# Side-chain replacements in a minibinder against a Rhodoplanes lipoyl-binding domain-containing protein

The target was a lipoyl-binding domain-containing protein from Rhodoplanes.

Target sequence: MAEEIRAPLAGTVQSVLVEPGATVEADDELAVLASAGTEHLVYAPCAGTVVAVRVREKAAVASGDLLLLID

Starting binder sequence: NGQLTPEERAEENNRRRIFSALARRALRVIVEIRAARAAGDRRLFRKLLRRLRRLMRQLRRLRKRAISPGLRRSMREDYDALRRFAREAAA

Folding the sequences together gives this model.
């Protein structure tokens, strides 16, 4: 069952730090969101393989928006 | 090497971009490690060292995915330089 990685807050995607097919470990850095002039790091909750990336740099996201899937 | 398909080339360009972003993040952590050491903040120092080790592992995994020999060589050189900075900061 795929792990859904969602935006913890509204903001703009500053960086996407993984690509489809990449293996990740728990606590790997997956993305950086910019919100109200501050960076917010999105970390991997578990090990797995990135099966999809649903956002690009500069995309606007709302809290709860899907960023990527880890399987 | 220069015979990547357009899709493969796009993937390699994206990989280069991700590697650069992670490397810049690792460099920022190295600066924070030096500051934490100077401040005598041992708890923050150890926390930042753990984060740096995770970033370095992430960089290594990404480097191993590179297809192009030129990109592999470039990433290896950058990775090795970053590792030297990391060792100096941790010493």
């Amino acid at each position: 069952m795929a792990e859904e990685i969602r935006a913890p807050l509204a903001g703009t995607v500053q960086s996407v730090l993984v690509e489809p097919g990449a293996t990740v470990e728990a606590d790997d850095e997956l993305a950086v969101l910019a919100s109200a002039g501050t960076e917010h790091l999105v970390y991997a909750p578990c090990a797995g393989t990135v099966v999809a990336v649903r956002v690009r740099e500069k995309a606007a996201v709302a809290s709860g928006d899907l960023l990527l899937l880890i399987d | 090497n220069g015979q990547l398909t357009p899709e493969e080339r796009a993937e390699e360009n994206n990989r280069r971009r991700i590697f650069s972003a992670l490397a810049r993040r690792a460099l920022r952590v190295i600066v924070e490690i030096r500051a934490a050491r100077a401040a005598g903040d041992r708890r923050l120092f150890r926390k930042l060292l753990r984060r740096l080790r995770r970033l370095m592992r992430q960089l290594r995994r990404l480097r191993k995915r590179a297809i192009s020999p030129g990109l592999r060589r470039s990433m290896r050189e950058d990775y090795d330089a970053l590792r030297r900075f990391a060792r100096e900061a941790a010493a």

All structures and binding effects described here came from computation rather than measurement.

1. The first mutant carried R61I in binder helix 2, where R61 had formed salt bridges with target E25 and D28 and a hydrogen bond to the target backbone at T23. The result was a large predicted loss. No reliable binding pose emerged. Isoleucine can make none of these polar contacts, which may have mattered in this sequence.

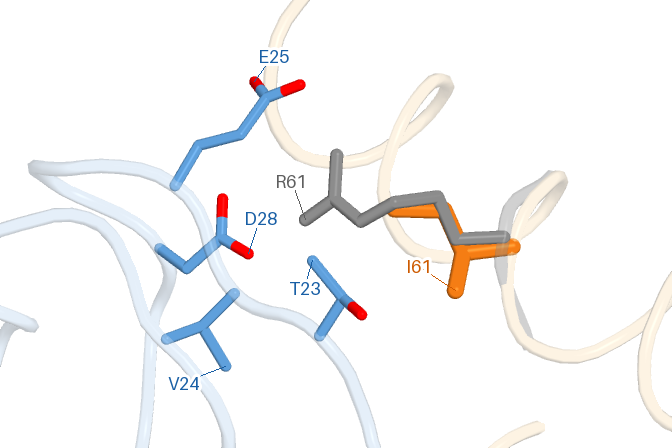
R61I laid onto the parent pose near target T23, V24, E25 and D28, with the old side chain gray, the new one orange and target residues blue. The close-ups each come from a single predicted structure, whose polar contacts are dashed; the discussion ignores those that don't recur across predictions.

2. R15H/R65L replaced an arginine in each of helices 1 and 2. Both had formed salt bridges with target E19, and R65 also lay against A22 and hydrogen-bonded to the P20 and G21 backbone. A large loss was predicted, and the mutant could not be placed with confidence. Removing both charged partners of E19 was a plausible cause, though their separate effects were unresolved.

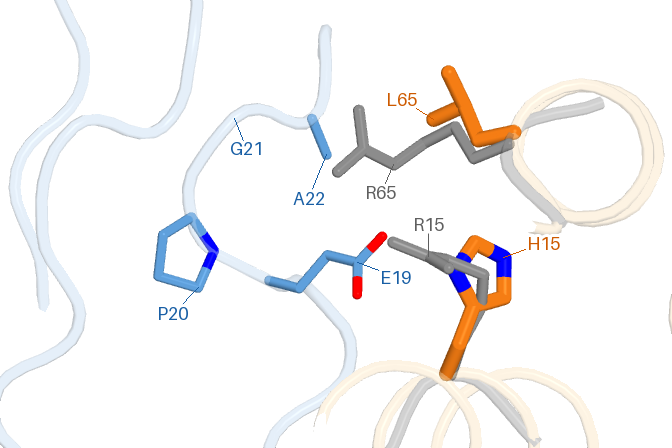
R15H/R65L overlaid on the parent pose, with target E19, P20, G21 and A22.

3. R65K changed only the arginine spanning target E19 to A22, preserving its charge. This gave a large predicted loss. The pose shifted, and K65 kept just a hydrogen bond to the target backbone at G21. The site probably needed arginine's broad guanidinium group, which can engage a carboxylate and backbone carbonyls at once.

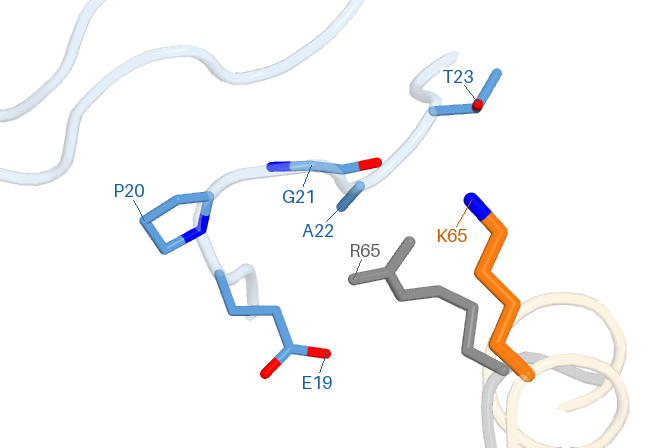
R65K beside target residues E19 to T23.

4. In helix 1, R17F replaced an arginine that rested against target E57 and formed a salt bridge with it. The mutant showed a predicted loss. F17 still touched E57, but an uncharged ring was presumably a poorer partner for the carboxylate.

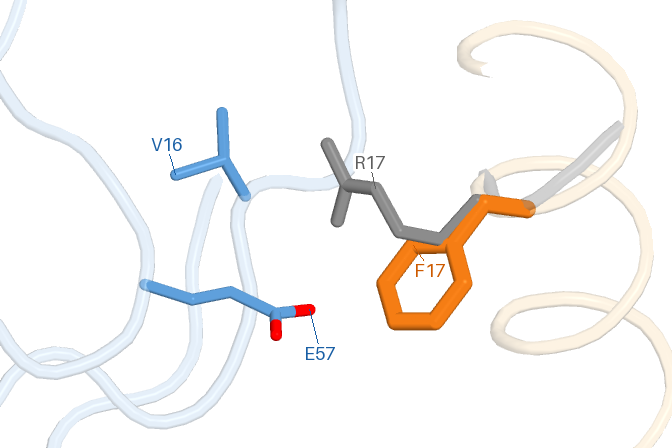
R17F with target V16 and E57.

5. N14R/V29Y altered two helix 1 residues: N14 had only grazed target E19, and V29 had no persistent contact. The pair produced a predicted gain and became the parent sequence, the basis for subsequent mutants. R14 formed a salt bridge with target E19, and Y29 a hydrogen bond with target E29. Binder R51 gained contacts with target D27 and Y43, and R54 with A26, while R65 left A22. The added polar contacts may have helped, but this mutant did not separate the replacements.

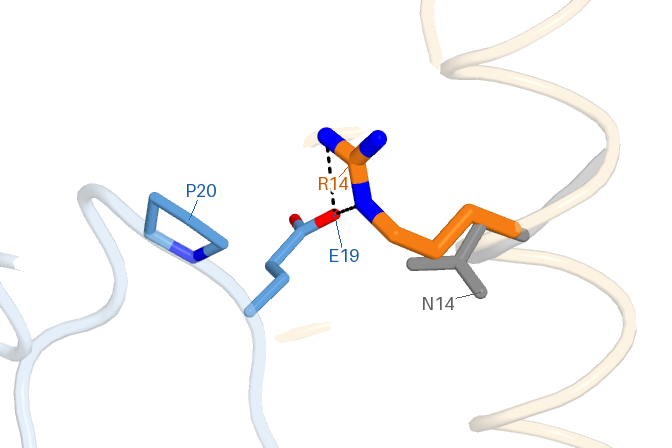
N14R next to target E19 and P20.

6. R15Y replaced a helix 1 arginine that lay against target E19 and paired with its charge. The predicted loss was large. Y15 touched E19 without a salt bridge, and binder R65 no longer packed against that glutamate. Neighboring R14 apparently could not stand in for the charge at position 15.

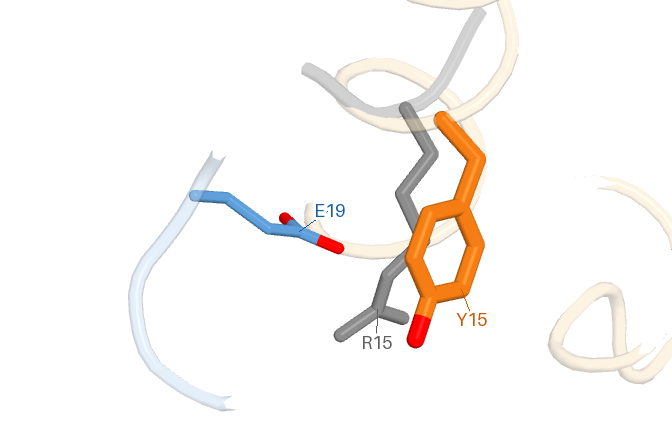
R15Y with target E19.

7. Q58S shortened a helix 2 glutamine that touched target D28 and hydrogen-bonded to the target backbone at L17 and E29. It brought a large predicted loss, with no dependable pose. Serine was probably too short to bridge the two stretches of backbone.

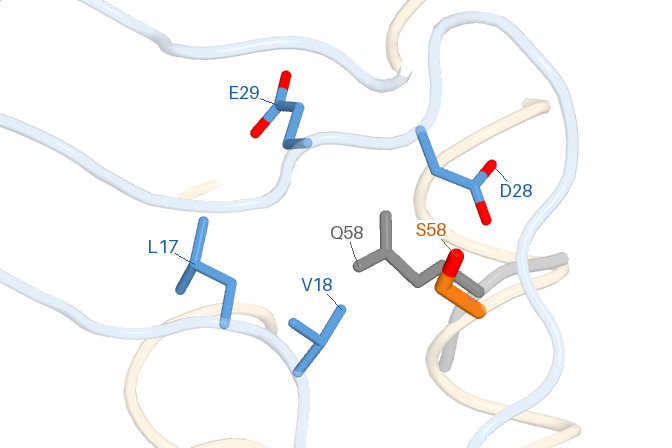
Q58S superimposed on the parent pose among target L17, V18, D28 and E29.

8. R57D reversed the charge of a helix 2 residue that had formed a salt bridge with target E25. Predicted binding was essentially unchanged, and the parent sequence was retained. D57 made no lasting contact, binder R61 also lost its bridge to E25, and R15 stopped packing against target E19, while R65 regained target A22. Charge pairing with E25 therefore seemed dispensable.

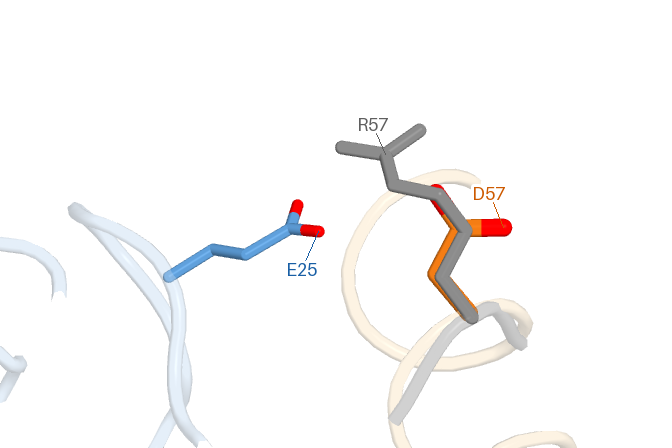
R57D near target E25.

9. L55I/R61T changed two helix 2 residues: L55, which lay against target E29, and R61, which engaged target T23, E25 and D28. Neither a gain nor a loss was predicted, and the pair was not carried forward. I55 still touched E29, whereas T61 made no stable contact. Binder R54 gained a salt bridge with target D27, and R25 and R57 gained packing against target L17 and E25, respectively, possibly compensating. The contrast with R61I could have reflected threonine's polarity, L55I or the different parent sequence.

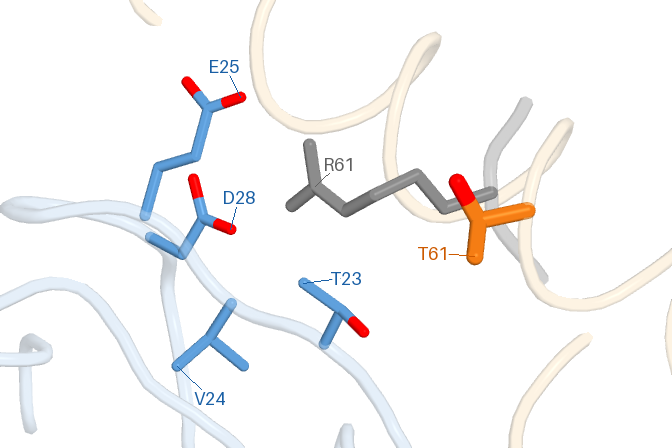
R61T with target T23, V24, E25 and D28.

10. R15N/R65I replaced two arginines salt-bridged to target E19, one of which, R65, also bonded to the P20 and G21 backbone. A large predicted loss followed. Both new side chains only brushed E19, and binder R51 and R54 lost their contacts gained in mutant 5. As the single replacements had suggested, this target loop appeared to depend on both arginines.

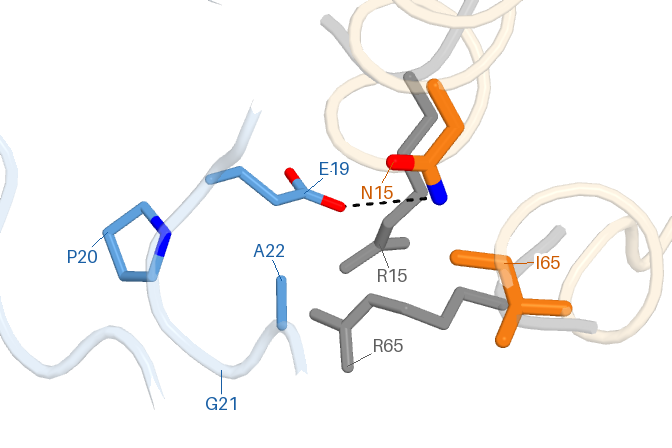
R15N/R65I beside target E19, P20, G21 and A22.

11. R54S/Q58N shortened two helix 2 side chains. R54 had formed a salt bridge with target E25, bonded to the A26 backbone and touched D27, while Q58 linked the target backbone at L17 and E29. The mutant suffered a large predicted loss, and its placement was uncertain. Asparagine, like serine, may have lacked the reach needed at position 58, but the contribution of R54S was unknown.

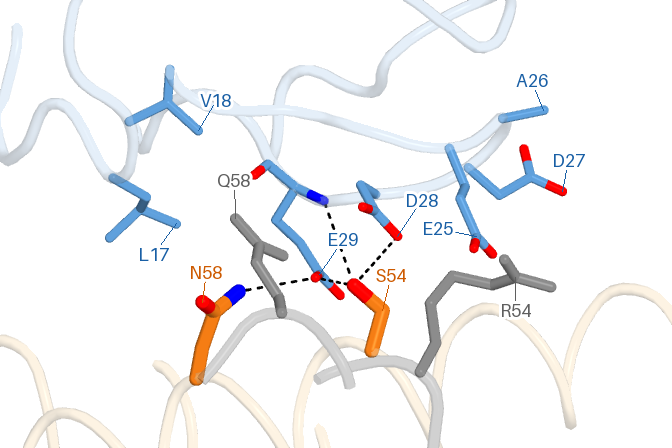
R54S/Q58N with target L17, V18 and E25 to E29.

12. Y29A removed the helix 1 tyrosine that hydrogen-bonded to target E29. The outcome was a predicted loss. A29 did not hold any target contact, and binder R51 and R54 again lost the contacts acquired in mutant 5. The tyrosine thus contributed in its own right, perhaps also by steadying helix 2 against the target.

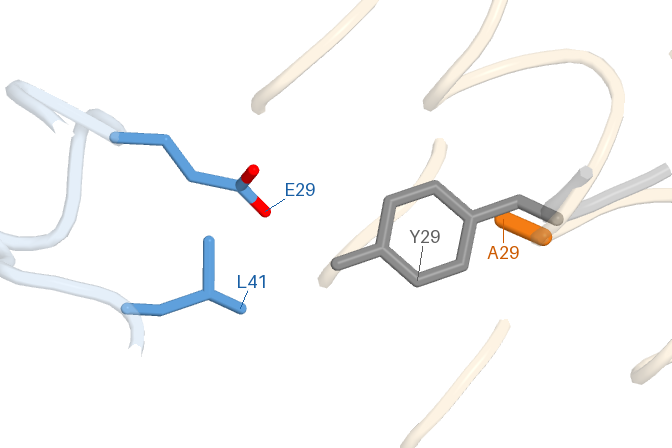
Y29A near target E29 and L41.

13. Y29S/I67L replaced the same tyrosine together with a binder loop residue that had no regular target contact. A loss was predicted. Neither new residue engaged the target, and the same R51 and R54 contacts disappeared. The resemblance to Y29A suggested that a hydroxyl was insufficient without the ring to carry it to target E29, although I67L was not tested alone.

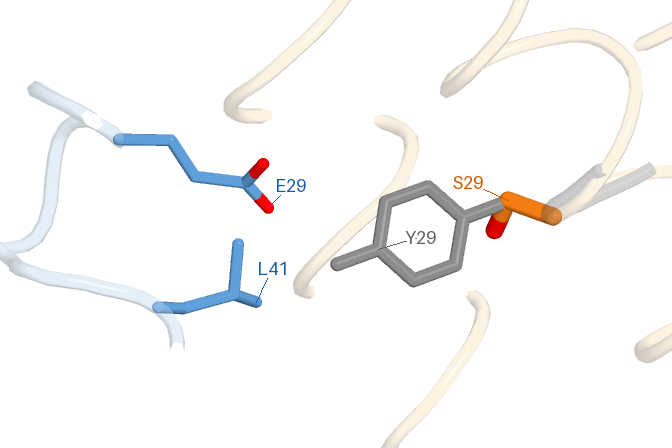
Y29S with target E29 and L41.

14. L59M replaced a helix 2 leucine that made no sustained contact with the target. It yielded a predicted gain and was adopted into the parent sequence. M59 also stayed clear of the target, while binder R65 recovered its contact with target A22. The contacts did not explain the gain, which may have arisen from altered packing within the binder.

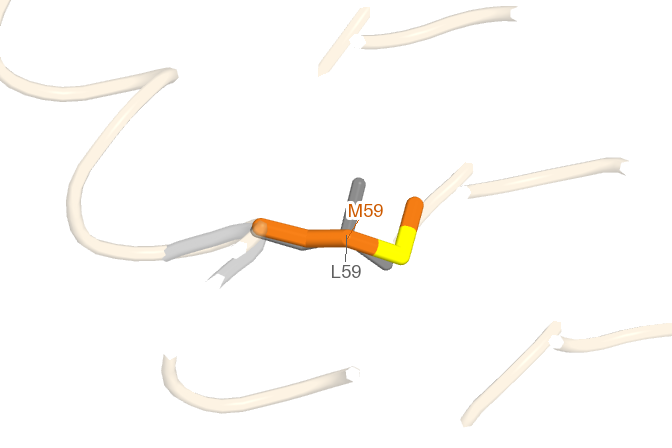
L59M, with no target residue close enough to be drawn.

15. R14F replaced the helix 1 arginine that lay against target E19 and formed a salt bridge with it. No appreciable change was predicted, so R14 was kept. F14 packed against target V16 and E19. Either the added nonpolar contact offset the lost charge pair, or that pair had contributed little.

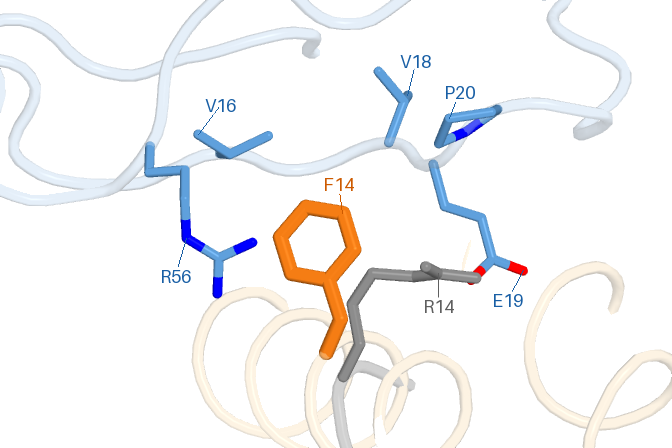
R14F among target V16, V18, E19, P20 and R56.

16. I18Q/L22D put polar residues at two helix 1 positions. I18 had covered target L17, V18 and E19, and L22 had touched L17. The prediction was a large loss, without a trustworthy pose. Polar groups probably suited this hydrophobic patch poorly, especially an added negative charge on an acidic face, but neither replacement was isolated.

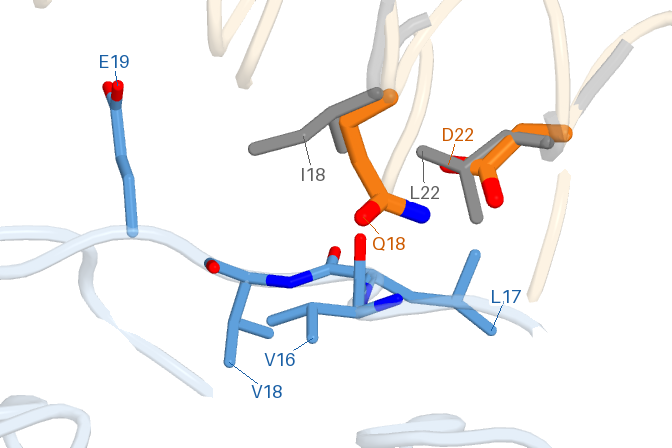
I18Q/L22D laid over the parent pose, with target V16, L17, V18 and E19.

The best design overall was N14R/V29Y/L59M, which showed a predicted gain over the starting binder and a confidently modelled interface.

Final binder sequence: NGQLTPEERAEENRRRRIFSALARRALRYIVEIRAARAAGDRRLFRKLLRRLRRLMRQMRRLRKRAISPGLRRSMREDYDALRRFAREAAA

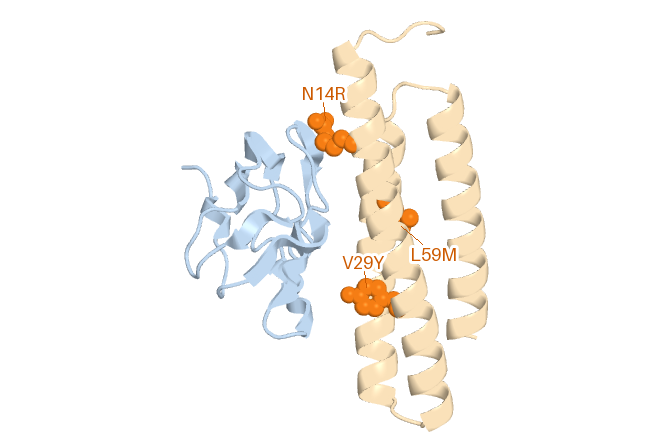
The final complex, with the target pale blue, the binder pale orange and side chains that differ from the start as orange spheres.

The predictions favored a positively charged binder that met the target's acidic loops with long polar side chains and covered target L17 and V18 with nonpolar ones. Arginine was preferred at binder positions 15 and 65, around target E19, and even lysine failed to substitute at 65. Glutamine at 58 suited the target backbone at L17 and E29, and tyrosine at 29 reached the target E29 side chain. Hydrophobic I18 and L22 were favored as a pair, arginine outperformed phenylalanine at 17, and methionine at 59 helped without touching the target.

Binder R25 and R28 formed salt bridges with target E29 and E39 but were never varied. Positions 14 and 57 were more tolerant, and the need for R61 appeared to depend on context. The predictions argued against replacing R15 or R65, shortening the side chains at 29 or 58, introducing isoleucine at 61, and placing polar residues at both 18 and 22.